# Fitting a helical minibinder to cerato-platanin

A surface built mostly from loops poses an awkward chemical problem. Its exposed backbone and polar side chains already have water as a partner, so a binder must replace any hydrogen bonds it displaces while also reaching scattered hydrophobic groups. This site on cerato-platanin, a protein of the fungus Ceratocystis fimbriata f. sp. platani, set that problem for a 63-residue minibinder.

Target sequence: VSISYDPIYAADLSMGSVACSNGDHGLMAQYPTLGEVPGFPNVGGIPDIAGWDSPSCGTCWKVTIPNGNSIFIRGVDSGRGGFNVNPTAFTKLVGSTEAGRVDNVNYVQVDLSNCINGAN

Starting binder: SEKLRRLGEFIVWFYENIMPLIKKRIREELKGVFSEKEIDEIIAAVNDYVAEGNKQLMRKFSQ

Folding the sequences together gives this model.
């Protein structure tokens, strides 16, 4: 899969604007804005979230790019088959936003503590 | 910004107060023609459209 970034994933984004809004697996009742989600700014759309109320909402993923760098991303939205993350998280992973997108990304679900209390 | 904060509050209100009525009405209108599973899929698609629309509104006023 690939990873890209979107400035829309800012602290003041309403959780009603992403797939993980209401519903049994949604995050909006706990965290009305993206900035309130534990793990922000390392958040975004992930491949495992296909749409509204996905069981993968709020899960944590280790994302590794071809040069070996990695980051932990907490999923809050559909990534439309990839990762689409807060620009700060992208910059930590890639070094800049100049590329816009990095292909051939490896990913694995990890314990949530990595996104909340982790080494990002 | 104050606009994004107020819009965010409106979005939460909409989800809490209006969306349940919309989802109930969709189920009532389609019952007997579509299966319950198909209605669940339609409701999920409507929710996806609403979330995307909210994202576009937030993007518009974040500039």
């Amino acid at each position: 899969v690939s990873i890209s970034y979107d400035p829309i994933y800012a602290a003041d984004l309403s959780m009603g604007s992403v797939a993980c809004s209401n519903g049994d697996h949604g995050l909006m009742a706990q965290y009305p804005t993206l900035g309130e989600v534990p793990g922000f700014p390392n958040v975004g759309g992930i491949p495992d979230i296909a749409g509204w109320d996905s069981p993968s909402c709020g899960t944590c993923w280790k994302v590794t790019i071809p040069n070996g760098n990695s980051i932990f991303i907490r999923g809050v939205d559909s990534g439309r088959g990839g990762f689409n993350v807060n620009p700060t998280a992208f910059t930590k992973l890639v070094g800049s936003t100049e590329a816009g997108r990095v292909d051939n990304v490896n990913y694995v679900q990890v314990d949530l503590s990595n996104c909340i209390n982790g080494a990002n | 910004s104050e606009k994004l904060r107020r819009l965010g509050e409106f979005i939460v209100w909409f989800y809490e107060n209006i969306m349940p009525l919309i989802k109930k009405r969709i189920r009532e209108e389609l019952k007997g023609v579509f299966s319950e599973k198909e209605i669940d899929e339609i409701i999920a698609a409507v929710n996806d459209y609403v979330a995307e629309g909210n994202k576009q509104l937030m993007r518009k006023f974040s500039q």

All structures and effects on binding described here were computed, not measured.

In the starting model, binder helix 1 laid Ile11 and Tyr15 against target Gly16 and its neighbours. Helix 2 reached from target Trp52 to target Leu13, while its Glu52, Lys55 and Arg59 formed salt bridges with target Arg80, Asp77 and Asp6, respectively.

Each round made replacements in the incumbent, the best design so far, and was judged against it. Below, residues belong to the binder unless marked as the target's.

## Round 1: G8Q+Y15T+N54L

With G8Q+Y15T+N54L in place, the binder was predicted to bind far worse. Tyr15 and Asn54 had both hydrogen-bonded to the backbone of target Gly16, and Tyr15 had also rested against target Ser21, Asn22 and Met28. Gly8 had only grazed target Ser14.

The variant could not be placed reliably, so its contacts were unknown. Leucine's side chain cannot hydrogen-bond and threonine lacks tyrosine's reach, which may have loosened the hold around target Gly16. The starting design stayed.

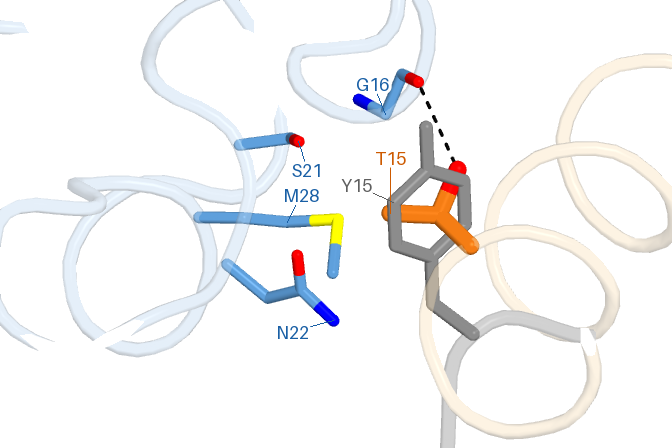
Y15T is shown near target Gly16, Ser21, Asn22 and Met28, with the old side chain gray, the new one orange and target residues blue. Dashes in these pictures mark polar contacts in a single prediction; the description keeps to bonds found in a majority of the models.

## Round 2: Y15R+A51N

With Y15R+A51N, the binder was expected to bind far less avidly. The Tyr15 ring gave way to a flexible, charged chain, and Ala51, which had nestled against target Ser17 and Val18, became larger and polar. Either could have spoiled a close fit, but no trustworthy pose emerged to show how. Neither was kept.

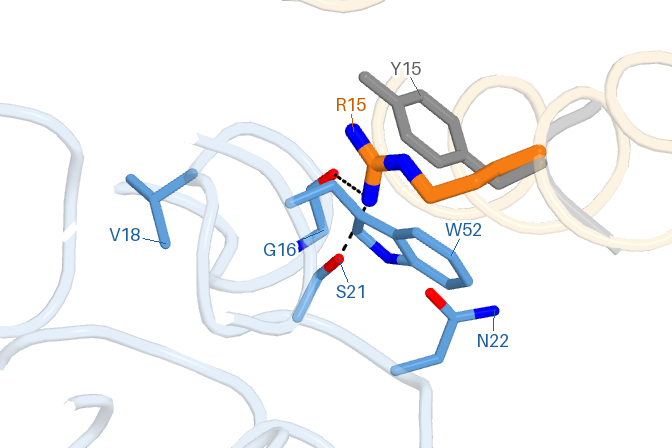
Y15R is shown with target Gly16, Val18, Ser21, Asn22 and Trp52, the old binder laid onto the new pose.

## Round 3: I11T+Y15S+R59Y

Here I11T+Y15S+R59Y sharply lowered predicted binding and was discarded. Ile11 had covered target Ser14 and Gly16, and Arg59 had paired with target Asp6 while leaning on target Ile8. The new arrangement was again uncertain. Shrinking the helix 1 side chains while removing a charge from helix 2 plausibly weakened both helices' attachment.

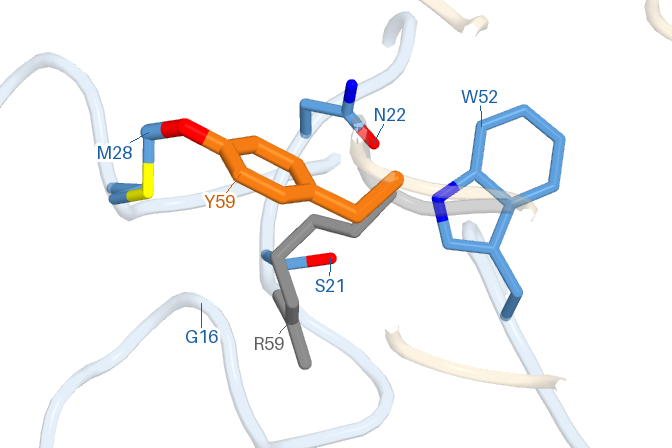
R59Y is shown with target Gly16, Ser21, Asn22, Met28 and Trp52, the old binder laid onto the new pose.

## Round 4: V12I+M58Y+S62A

The V12I+M58Y+S62A variant was computed to bind more strongly than the incumbent, and replaced it. Val12 had scarcely reached target Met28, whereas the larger Ile12 settled against it. Tyr58 preserved methionine's contacts with target Leu13 and Ser14 and added a hydrogen bond to the latter's backbone. Position 62 made no lasting contact in either form.

Elsewhere, Lys55 gained a hydrogen bond to the backbone of target Ser17, while Asp48 and Asn54 lost some packing. Better coverage at positions 12 and 58 was a likely explanation, though neither was tested alone.

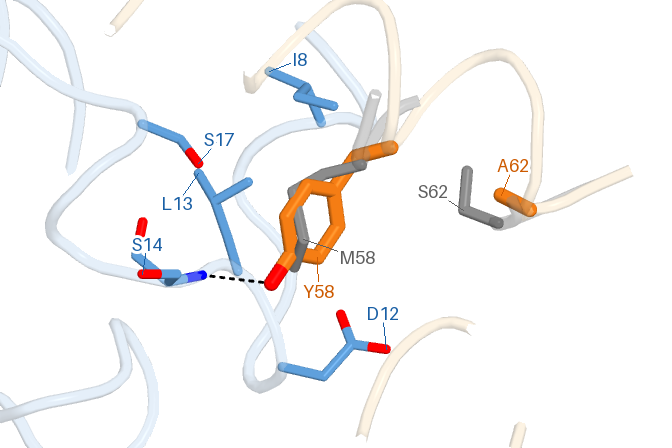
M58Y+S62A is shown with target Ile8, Asp12, Leu13, Ser14 and Ser17.

## Round 5: I11L+N47L+R59Y

What I11L+N47L+R59Y did was cut modelled affinity steeply, so the incumbent stood. Leu47 could not reproduce the side-chain hydrogen bond from Asn47 to target Trp52, nor could Tyr59 form arginine's salt bridge with target Asp6. Leu11 altered the shape that had fitted target Ser14 and Gly16. Without a dependable pose, the loss could not be apportioned.

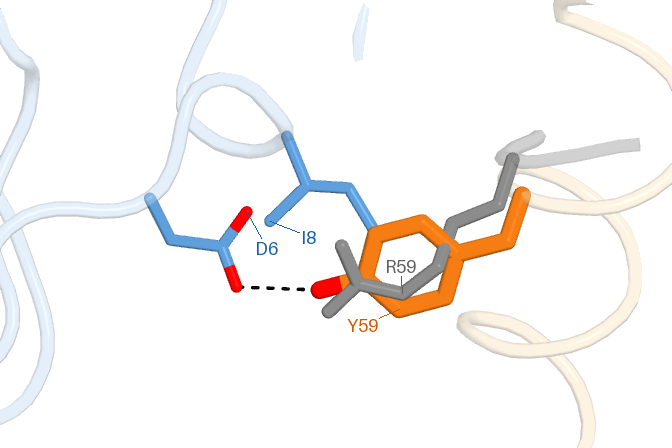
R59Y is shown with target Asp6 and Ile8.

## Round 6: Y15L+N47H

The binding prediction for Y15L+N47H was a gain, and both replacements were carried forward. Leu15 gave up tyrosine's hydrogen bond to target Gly16 but still lay against target Gly16 and Met28, and its backbone hydrogen-bonded to target Asn22. His47, like asparagine, both touched and hydrogen-bonded to target Trp52. The salt bridge from Glu52 to target Arg80 disappeared.

Position 15 evidently did not require a ring. A compact hydrophobe may have sufficed there, while histidine may have offered the target's indole a broader face.

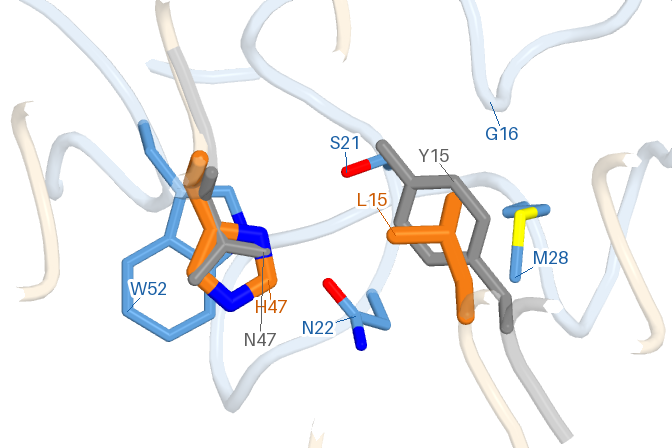
Y15L+N47H is shown with target Gly16, Ser21, Asn22, Met28 and Trp52.

## Round 7: I12L+A51Q+K55Q

With I12L+A51Q+K55Q in place, predicted binding was far worse, and the set was dropped. Leu12 retained isoleucine's contacts with target Met28 and Pro32. Gln51 lost alanine's fit against target Ser17 but hydrogen-bonded to target Ser21 and the backbone of target Gly16 and Val18. Gln55 reduced the salt bridge with target Asp77 to a neutral hydrogen bond, and Tyr58 lost its bond to target Ser14.

Burying polar groups strips them of water, so the new bonds may have repaid too little to offset the lost charge pairing.

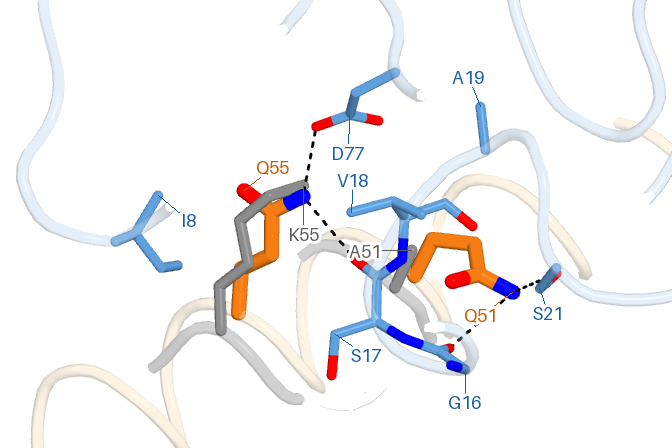
A51Q+K55Q is shown with target Ile8, Gly16, Ser17, Val18, Ser21 and Asp77.

## Round 8: G8L+L15V+I43N

With G8L+L15V+I43N, the modelled binder held the target less avidly and was not adopted. Leu8 reached target Asp12 and Ser14, Val15 kept leucine's partners, and Asn43 lost isoleucine's faint contact with target Trp52. Although contacts appeared elsewhere, Tyr58 lost both its packing and its hydrogen bond at target Ser14. Leu8 may have competed for the same patch.

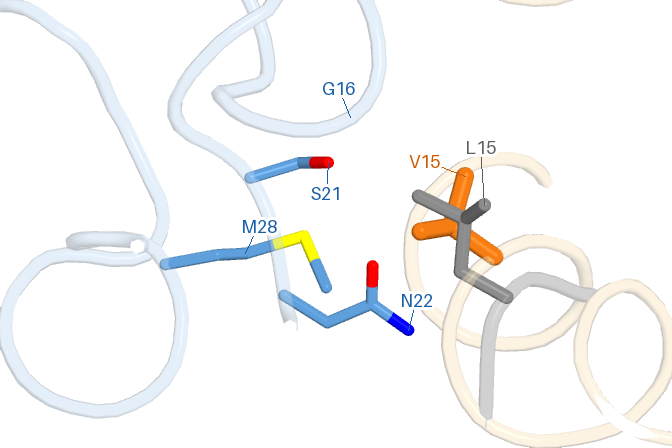
L15V is shown with target Gly16, Ser21, Asn22 and Met28.

## Round 9: L15N+N54Y+Y58S

Here L15N+N54Y+Y58S lowered computed binding, leaving the incumbent in place. Asn15 gained a hydrogen bond to the backbone of target Gly16, while Tyr54 lost the one asparagine had made. Ser58 only brushed the surface around target Leu13 that tyrosine had covered. Ala51 also parted from target Ser17 and Val18, and His47 lost its bond to target Trp52, suggesting that helix 2 sat less snugly.

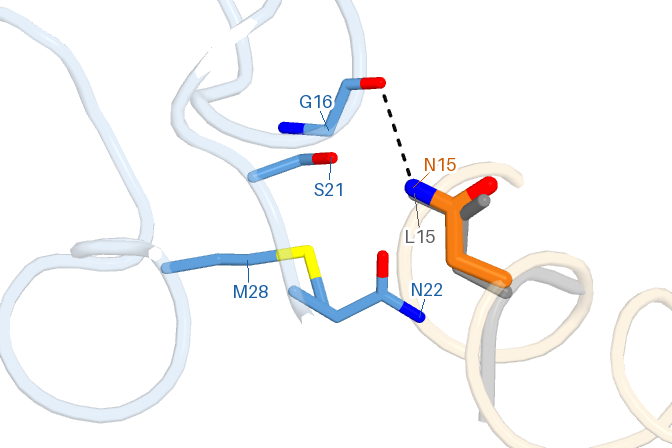
L15N is shown with target Gly16, Ser21, Asn22 and Met28.

## Round 10: D48L+Y58Q

The D48L+Y58Q variant was predicted to bind far less strongly than the incumbent and was set aside. Leu48 touched target Gly51 but forfeited aspartate's hydrogen bond to the backbone of target Trp52. Gln58 kept tyrosine's contacts and added a bond to target Ser17, while Lys55 lost its own bond to that residue. An unsatisfied target backbone group, the missing ring, or both could have been responsible.

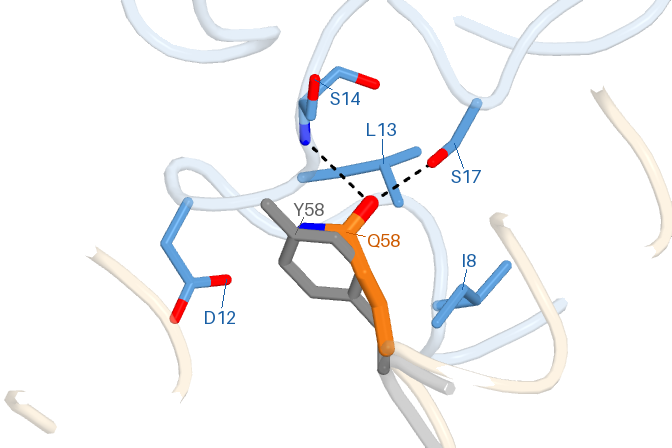
Y58Q is shown with target Ile8, Asp12, Leu13, Ser14 and Ser17.

## Round 11: K23E+D48N+V50I

The effect of K23E+D48N+V50I was to raise predicted affinity, making this variant the incumbent. Asn48 maintained the hydrogen bond to the backbone of target Trp52. Glu23 lost lysine's glancing contact with that residue, and position 50 remained without a regular target partner.

Glu52 regained its salt bridge with target Arg80, but it had also done so in rounds 7 and 10, so the contacts explained little. A neutral amide at position 48 may have been cheaper to bury than a carboxylate.

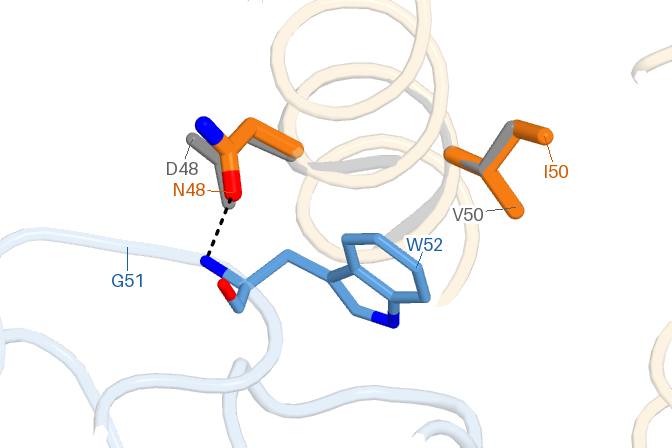
D48N+V50I is shown with target Gly51 and Trp52.

## Round 12: I12V+L15N+H47N

The computed verdict on I12V+L15N+H47N was a large loss of binding, and nothing was kept. Val12 still met target Met28 but no longer reached target Pro32. Asn15 traded leucine's packing against target Gly16 for hydrogen bonds to target Gly16 and Asn22. Asn47 engaged target Trp52 much as histidine had, while Arg59 slipped off target Ile8. Added polar contacts apparently did not compensate for reduced hydrophobic coverage.

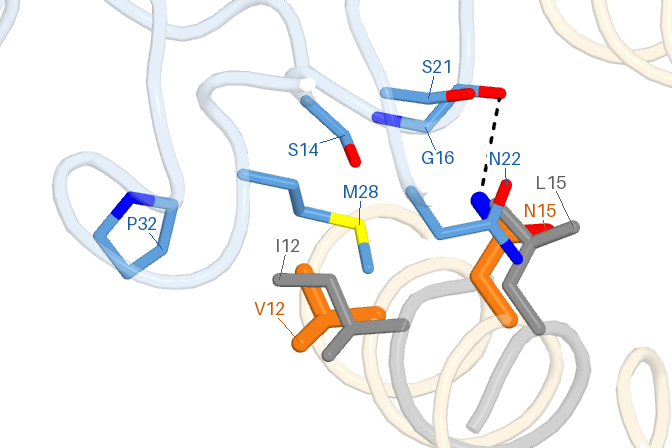
I12V+L15N is shown with target Ser14, Gly16, Ser21, Asn22, Met28 and Pro32.

## Round 13: L15N+R25K+Y58M

With L15N+R25K+Y58M in place, the binder was expected to bind worse, so the incumbent remained. Asn15 stayed on target Met28 and bonded through its backbone to target Asn22, but left target Gly16. Met58 covered target Leu13 and Ser14 without tyrosine's hydrogen bond. Position 25 had no stable target contact either way, making the other replacements the likelier causes.

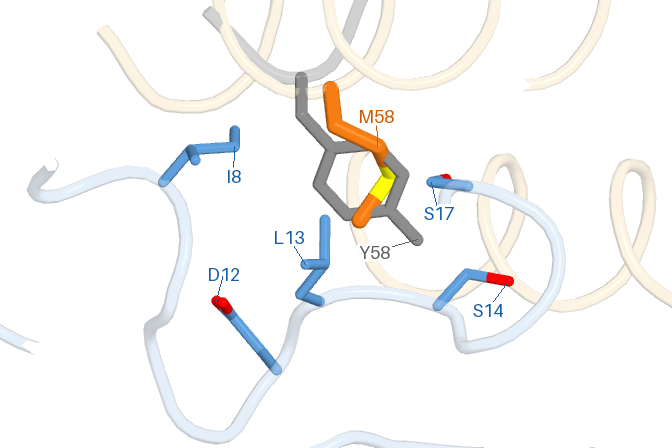
Y58M is shown with target Ile8, Asp12, Leu13, Ser14 and Ser17.

## Round 14: I12R+Y58F

With I12R+Y58F, the binder was predicted to bind about as before, and did not displace the incumbent. Arg12 lost target Pro32 but lay along target Met28 and hydrogen-bonded to its backbone. Phe58 still covered target Leu13 and Ser14, without the hydrogen bond. The ring may therefore have mattered more than the hydroxyl, unless a gain from Arg12 masked a loss.

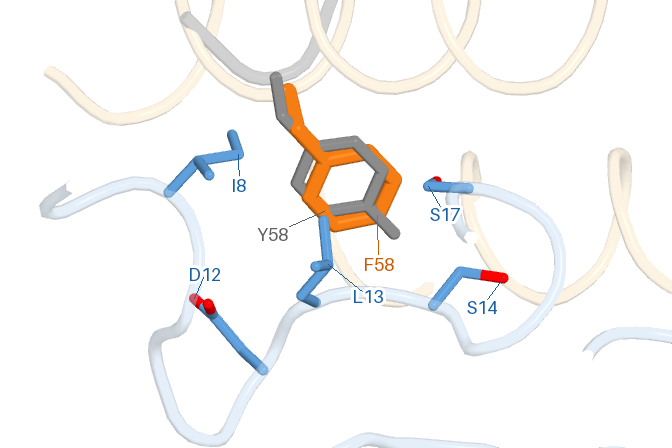
Y58F is shown with target Ile8, Asp12, Leu13, Ser14 and Ser17.

## The resulting design

The best design was the incumbent from round 11, carrying V12I+Y15L+K23E+N47H+D48N+V50I+M58Y+S62A. It was predicted to bind far better than the start, with a confidently modelled interface.

Final binder: SEKLRRLGEFIIWFLENIMPLIEKRIREELKGVFSEKEIDEIIAAVHNYIAEGNKQLYRKFAQ

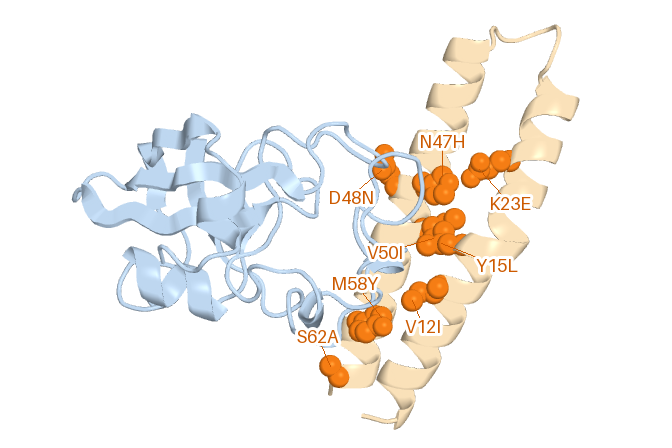
The whole final complex is shown with the target pale blue, the binder pale orange and side chains that differ from the start as orange spheres.

## What this target wants from a binder

Because replacements always came in groups, preferences at single positions remained inferences. On helix 1, the predictions favored aliphatic side chains: Ile11 over target Ser14 and Gly16, Ile12 over target Met28 and Pro32, and Leu15 against target Gly16 and Met28. Arginine appeared tolerable at position 12.

On helix 2, they favored His47 and Asn48 hydrogen-bonding to target Trp52, small Ala51 against target Ser17 and Val18, and Asn54 bonding to the backbone of target Gly16. Position 58 did best with an aromatic ring over target Leu13 and Ser14. Positive Lys55 and Arg59 complemented target Asp77 and Asp6, whereas the bridge from Glu52 to target Arg80 did not track the outcomes.

The predictions argued against polar residues in place of Leu15, larger side chains at position 51, hydrophobic replacements for the hydrogen-bonding residues at 47, 48 and 54, and removing the charge at 55 or 59. Extra hydrogen bonds were no sure route to better predicted binding when they came at the expense of packing or charge pairing.